Mutating a nanobody against a Chitinophaga carrier domain

The target is a carrier domain-containing protein from Chitinophaga.

Target sequence: MIDTQKFLQEFKEQYVDGEATGMTMDSEFKKFPSWDSLTAISLLAEIKYRYNVDIEEDELNGCSRVADVYHLIEKKIAHA

Starting nanobody, the first template, numbered sequentially: EVQLVESGGGLVQPGGSLRLSCAASGRTFDVLLMGWYRQAPGKGRELVAGIITKHGIAGYADSVKGRFTISRDNAKNTLYLQMNSLRPEDTAVYYCAFVEYVWVGGRRHRHFYWGQGTLVTVSS

Co-folded model of the target and the binder:
């Protein structure tokens, strides 16, 4: 039920301007410039704000692609 | 122009508690995060806890979730870190940080304001 275009845009906004250029759902998000602990915490806080889903840092570390995070959120919404 | 002054560090035994305070003065405009970083000997600074000001939601590193709580007192312009169930691995210099967006060359960049740090030693 989550709009993938909106999700991708929200994901990219956690990065410094211009450093997430070209990111897609298939991108390895941890390999983009400005990925750091601040980006990670900011992303998890945005997910909590938008979807009311709590994701642990180790769960995020288990994701490699943007789509993995999308599917993790969907899974948590389905089991809430 | 922003000044951040930490206090509350010290020596504590494993399992103990400490409460860190960060008094802020000066003006900020477009703050992204008010938070706590730490730096253990021989390591880089890592973000421990932060309040994302856009929506007021706190985020924590997994290593401290359930043990540390970040909070703020807007009336006193003070940021707190309550640290419980402390472990030797928590030994570090703890820094209060405000992260602000600034515009340089038409692009938004992060600018960090740091305190001087307060040492926390967890040892028996």

Every structure and effect described here is computed, with outcomes judged from the modelled interface rather than measured.

What, is the predicted binding consequence of mutating the nanobody's arginine 107 to histidine and arginine 110 to aspartate? Decline. In the template, these CDR3 residues both touch the target: Arg107 hydrogen-bonds to the backbone of Asp17, while Arg110 forms a salt bridge with Asp36, hydrogen-bonds to Thr39 and packs against Val16 and Leu38. The design cannot be placed reliably. Aspartate may repel target Asp36, but neither mutation is tested alone.

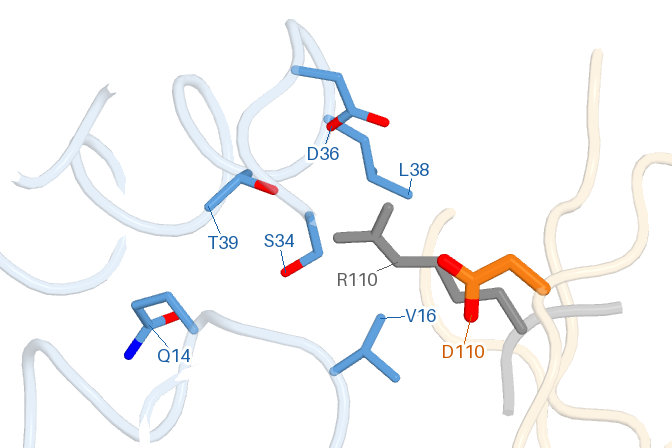
Arginine 110 to aspartate near Asp36, Leu38 and Thr39, with the old side chain gray, the new one orange and target residues blue. These views use one predicted model apiece and draw its polar contacts as dashes; only those that persist from model to model count as bonds in the text.

Is isoleucine 57 to leucine, with arginine 110 to tryptophan, neutral for predicted binding? No, it is detrimental. Ile57 in CDR2 lies against the target's helical Ala45, Lys48 and Tyr49. Leucine branches differently and tryptophan lacks arginine's charge, so either could explain why no dependable pose emerges.

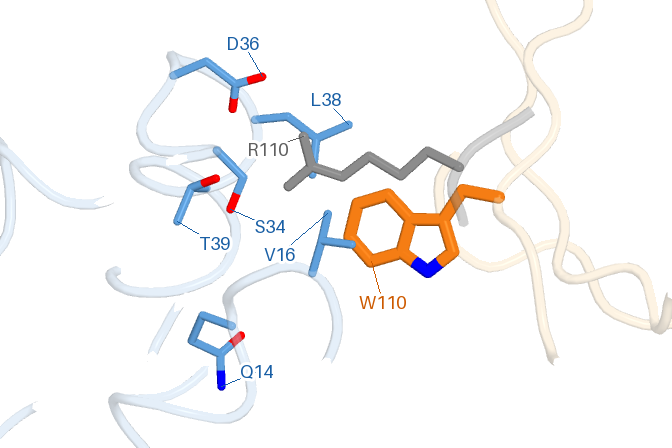
Arginine 110 to tryptophan, overlaid on the template's pose, near target Asp36 and Leu38.

Is predicted binding preserved, improved or reduced by arginine 108 to leucine? Reduced. Arg108 in CDR3 rests against target Asp17 and forms a salt bridge with it. Leucine cannot pair with that charge, which may be why the placement becomes uncertain.

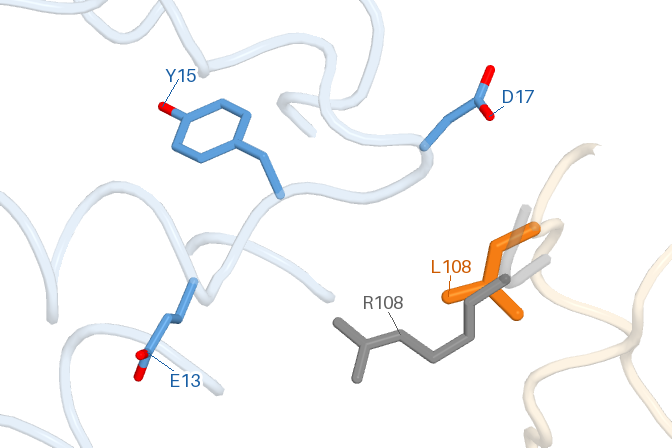
Arginine 108 to leucine near target Glu13, Tyr15 and Asp17.

Is arginine 110 to proline predicted to strengthen or weaken binding? To weaken it, leaving no trustworthy pose. Proline offers nothing to replace the bonds to target Asp36 and Thr39, and it may also constrain the loop's backbone.

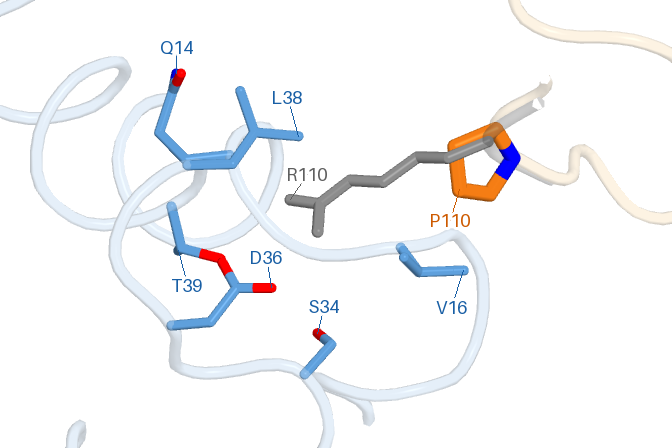
Arginine 110 to proline near target Asp36, Leu38 and Thr39.

What is expected of binding after leucine 32 to histidine, isoleucine 52 to serine, arginine 108 to histidine and arginine 110 to methionine? A decline. Leu32 in CDR1 packs against target Leu38, and Ile52 in CDR2 against Ser42 and Ala45. The design makes both positions polar and removes two salt-bridging arginines. Its pose is unresolved, and no single mutation can be blamed.

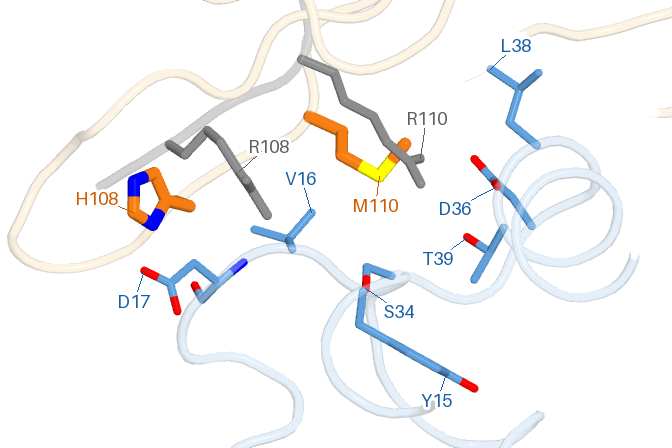
Arginine 110 to methionine and arginine 108 to histidine near target Asp17 and Asp36.

Is arginine 110 to isoleucine a neutral change for modelled binding? No, it is harmful, and the docking is unreliable. Isoleucine could in principle pack against target Val16 and Leu38, but hydrophobic contact alone seems insufficient in this template.

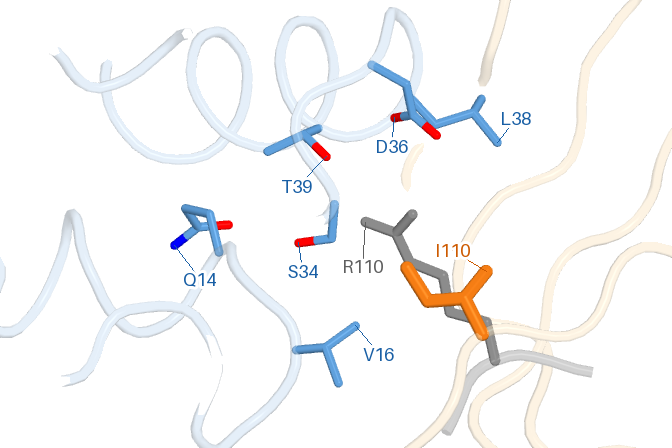
Arginine 110 to isoleucine near target Val16, Asp36 and Leu38.

Does arginine 110 to serine preserve, improve or reduce predicted binding? It reduces it, again without a credible pose. Serine can hydrogen-bond, but is uncharged and probably too short to reach arginine's partners on the target.

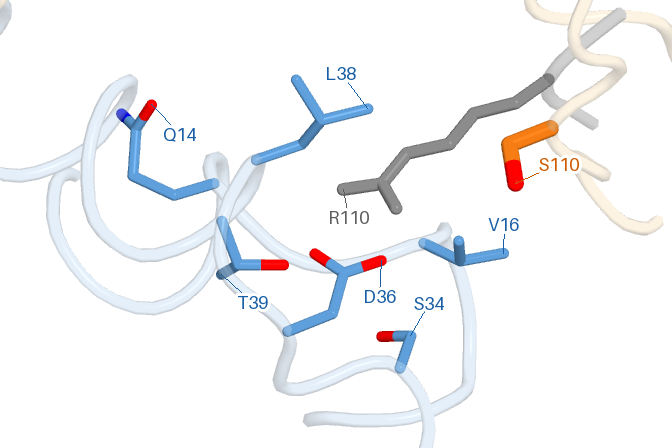
Arginine 110 to serine near target Asp36 and Thr39.

Are leucine 32 to arginine, isoleucine 57 to valine, arginine 110 to threonine and phenylalanine 112 to methionine together predicted to strengthen or weaken binding? To weaken it. Phe112 in CDR3 only grazes target Leu38, but the other mutations put a charge beside that leucine, shorten a packing side chain and remove the Asp36 salt bridge. With no firm pose, their effects cannot be separated.

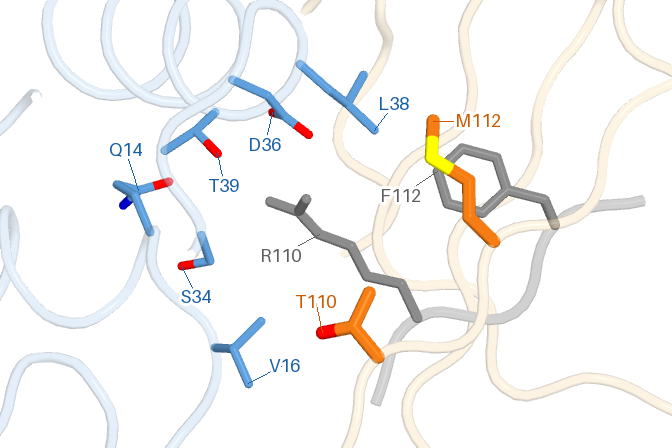
Arginine 110 to threonine and phenylalanine 112 to methionine near target Asp36 and Leu38.

What is the predicted binding consequence of histidine 55 to tyrosine? A large improvement. His55 in CDR2 packs against target Ala45 and Tyr49, whereas Tyr55 meets Ala45 and Lys48 in a shifted pose. Binder Leu33 and Ile57 gain target Ile41, and Ile57 also reaches Leu44. Meanwhile, binder Leu32, Leu47 and Ile52 lose target Leu38, Ile41 and Ser42, respectively. The larger ring appears to seat CDR2 better on the helix. This design becomes the template.

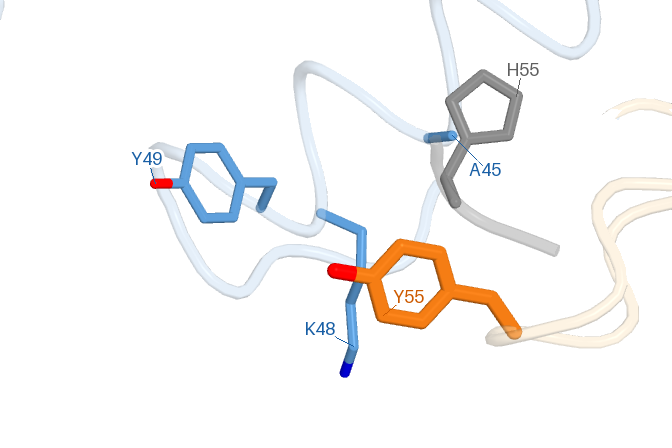
Histidine 55 to tyrosine, with the old binder overlaid on the new pose, near target Ala45, Lys48 and Tyr49.

Is the combination of leucine 33 to glycine, tyrosine 55 to phenylalanine, glycine 59 to alanine and arginine 110 to aspartate neutral for predicted binding? No, it is severely detrimental, and no convincing pose remains. Glycine removes the CDR1 side chain covering target Leu38 and Ile41, phenylalanine drops a hydroxyl, alanine adds bulk near Ser37 and Ile41, and aspartate reverses the charge facing Asp36. Any of these could contribute.

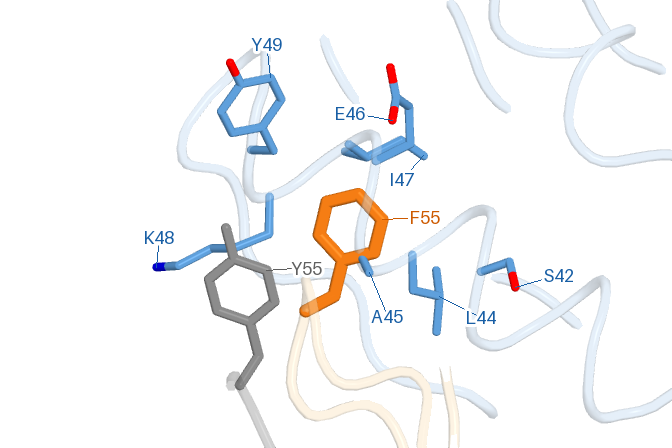
Tyrosine 55 to phenylalanine, overlaid on the template's pose, near target Ala45, Glu46 and Lys48.

Is predicted binding preserved, improved or reduced by phenylalanine 29 to serine, leucine 32 to histidine, arginine 108 to lysine and phenylalanine 112 to tyrosine? Improved. Position 29 makes no lasting contact either way. Positions 32 and 112 had none in the template, but His32 now hydrogen-bonds to target Ser42 and Tyr112 brushes Leu38. Lys108 keeps the template's hydrogen bonds to the backbone of target Glu13 and Asp17, while its packing moves from Glu13 to Val16. Other contacts shift around target Ile41, so the credit is unassigned. All four mutations enter the template.

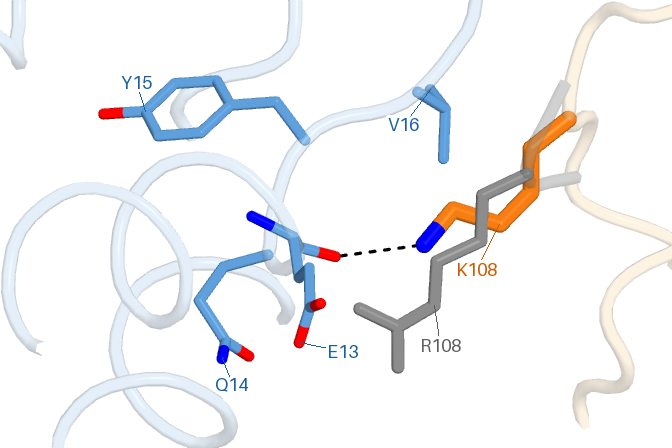
Arginine 108 to lysine near target Glu13, Gln14, Tyr15 and Val16.

Is tyrosine 112 to arginine predicted to strengthen or weaken binding? To weaken it greatly. A slight touch on target Leu38 gives way to equally slight ones on Ser34 and Asp36, with no salt bridge, and binder Ile57 loses target Tyr49. These changes hardly explain so large a drop, though the ring may help support CDR3.

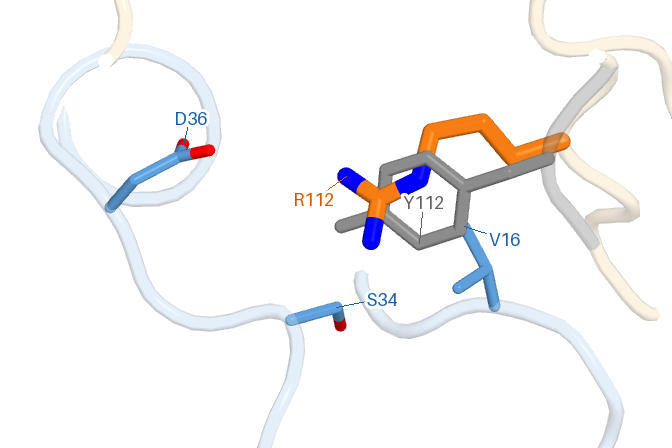
Tyrosine 112 to arginine, with the old binder overlaid on the new pose, near target Val16, Ser34 and Asp36.

What do leucine 33 to phenylalanine and glutamate 100 to lysine bring to predicted binding? Improvement. Phe33 packs against target Leu38 as leucine did, and position 100 in CDR3 stays out of steady contact. Binder His109 gains packing on target Asp17, while His32 loses its hydrogen bond and binder Leu47 and Val99 leave target Leu38. The contacts give no clear reason, although added positive charge might suit the target's acidic patches. Both mutations join the template.

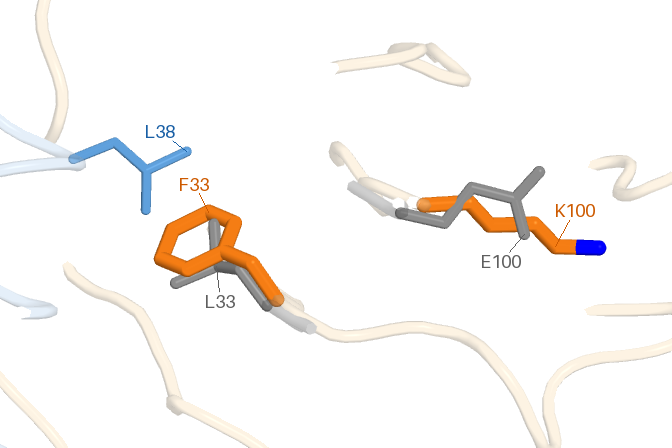
Leucine 33 to phenylalanine and glutamate 100 to lysine, with target Leu38.

Is histidine 111 to aspartate neutral for predicted binding? Yes, roughly. Neither side chain at this CDR3 position keeps contact with the target, which probably explains the tolerance. The template stays.

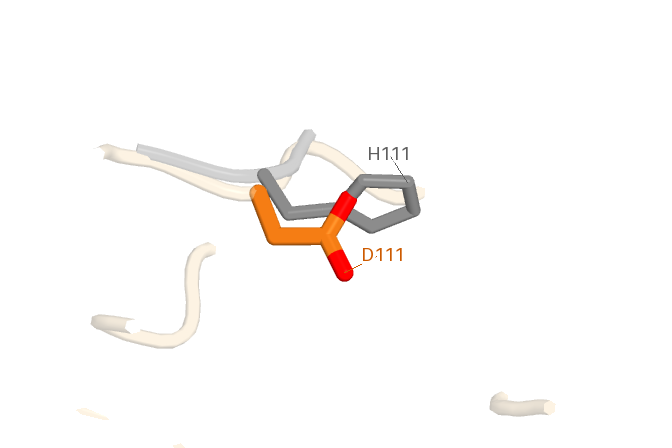
Histidine 111 to aspartate, with no target residue close enough to draw.

Do tyrosine 55 to tryptophan and arginine 110 to lysine preserve, improve or reduce predicted binding? They reduce it. In the current template, Tyr55 packs against target Ala45, Glu46 and Tyr49 and hydrogen-bonds to Glu46. Tryptophan keeps the packing without that bond. Lys110 retains target Asp36 and Val16 but loses Thr39 and Leu38, perhaps because it lacks arginine's broad, branched tip. Either mutation could be responsible.

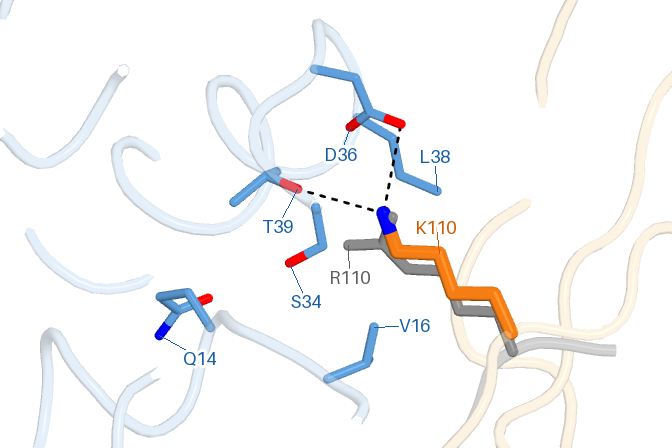
Arginine 110 to lysine near target Val16, Asp36, Leu38 and Thr39.

Are tyrosine 55 to tryptophan and glycine 59 to asparagine predicted to strengthen or weaken binding? To weaken it. Here Trp55 retains both the packing and the bond to target Glu46, and Asn59 packs against Ile41, which glycine only skimmed. Contacts are gained elsewhere too, so they do not account for the decline.

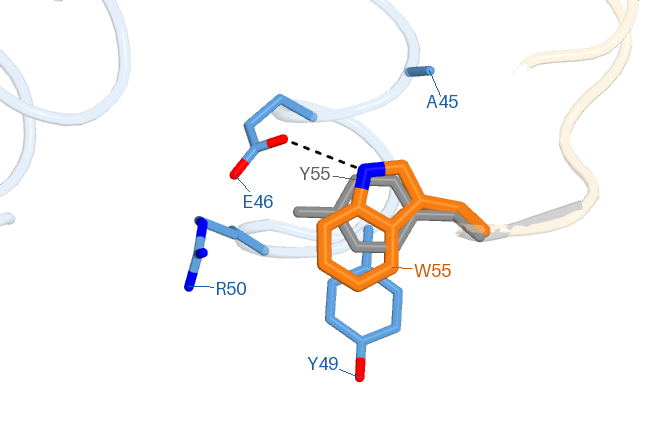
Tyrosine 55 to tryptophan near target Ala45, Glu46, Tyr49 and Arg50.

What is the predicted binding consequence of phenylalanine 33 to leucine with arginine 110 to alanine? Essentially none. Ala110 loses the bonds to target Asp36 and Thr39 and only grazes Val16 and Leu38. However, Leu33 covers target Ile41 as well as Leu38, binder His32 regains its bond to Ser42, and binder Lys54 no longer sits near the like charge of target Arg50. These changes may compensate, or Arg110 may matter less than at the start. The template is unchanged.

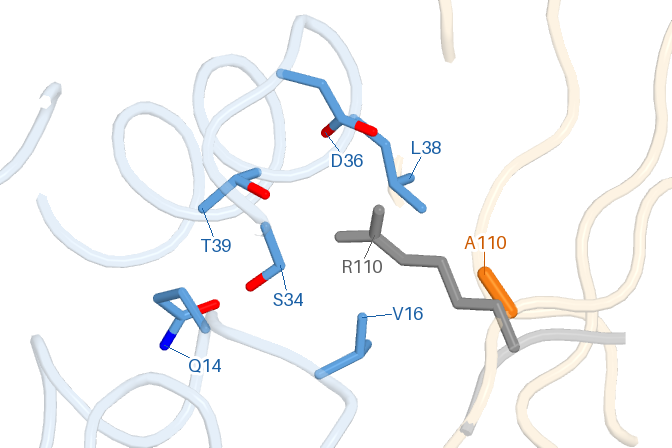
Arginine 110 to alanine near target Val16, Asp36, Leu38 and Thr39.

Is methionine 34 to lysine neutral as far as predicted binding goes? Yes, about neutral. This CDR1 position has no stable target contact before or after, so the interface probably changes little. The mutation is not kept.

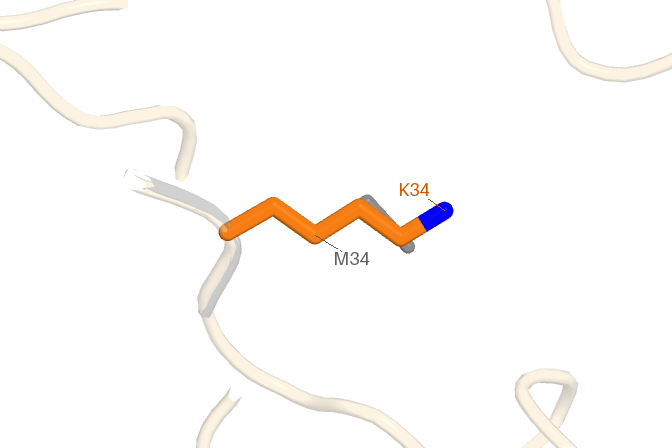
Methionine 34 to lysine, with no target residue near enough to show.

Is predicted binding preserved, improved or reduced by isoleucine 52 to serine, tyrosine 55 to valine, lysine 108 to asparagine and histidine 109 to tyrosine? Sharply reduced. Ile52 packs against target Ile41, Ser42 and Ala45, whereas serine makes only glancing contact. Val55 loses the hydrogen bond to target Glu46 and Tyr109 the one to Asp17, while Asn108 keeps lysine's contacts. A new salt bridge from binder Lys54 to target Glu46 apparently cannot offset the combined losses.

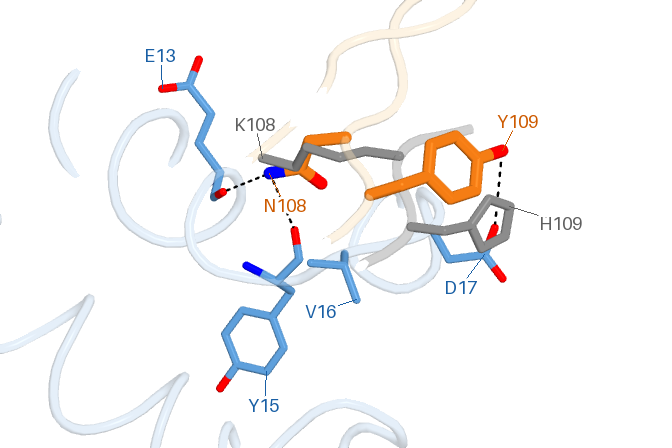
Lysine 108 to asparagine and histidine 109 to tyrosine near target Glu13, Val16 and Asp17.

The best design overall carries Ser29, His32, Phe33, Tyr55, Lys100, Lys108 and Tyr112. Its interface is confidently modelled, and it is predicted to bind far better than the start.

Its sequence is: EVQLVESGGGLVQPGGSLRLSCAASGRTSDVHFMGWYRQAPGKGRELVAGIITKYGIAGYADSVKGRFTISRDNAKNTLYLQMNSLRPEDTAVYYCAFVKYVWVGGRKHRHYYWGQGTLVTVSS

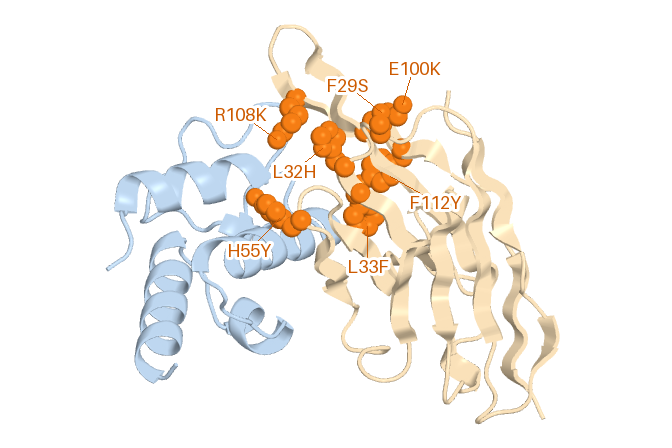
The final complex, with the target pale blue, the binder pale orange and the mutated side chains as orange spheres.

Against the target's helical surface from Ser37 to Tyr49, the predictions favor hydrophobic side chains: phenylalanine or leucine at binder position 33, with Leu47, Ile52 and Ile57. Tyrosine at 55, which combines packing with a hydrogen bond to target Glu46, is the only mutation to bring a gain on its own. In the framework, Asp62 and Lys65 meet target Glu57 and Glu56.

Against the target's acidic loops, the predictions favor basic and hydrogen-bonding side chains at binder positions 107 to 110, engaging Glu13, Asp17, Asp36 and Thr39. Arginine is the safest choice at 110, although alanine is tolerated alongside Leu33 in the improved template. The predictions argue against leucine at 108 and arginine at 112, and, less directly, against aspartate at 110, tryptophan at 55 or shrinking the CDR2 side chains that cover the helix.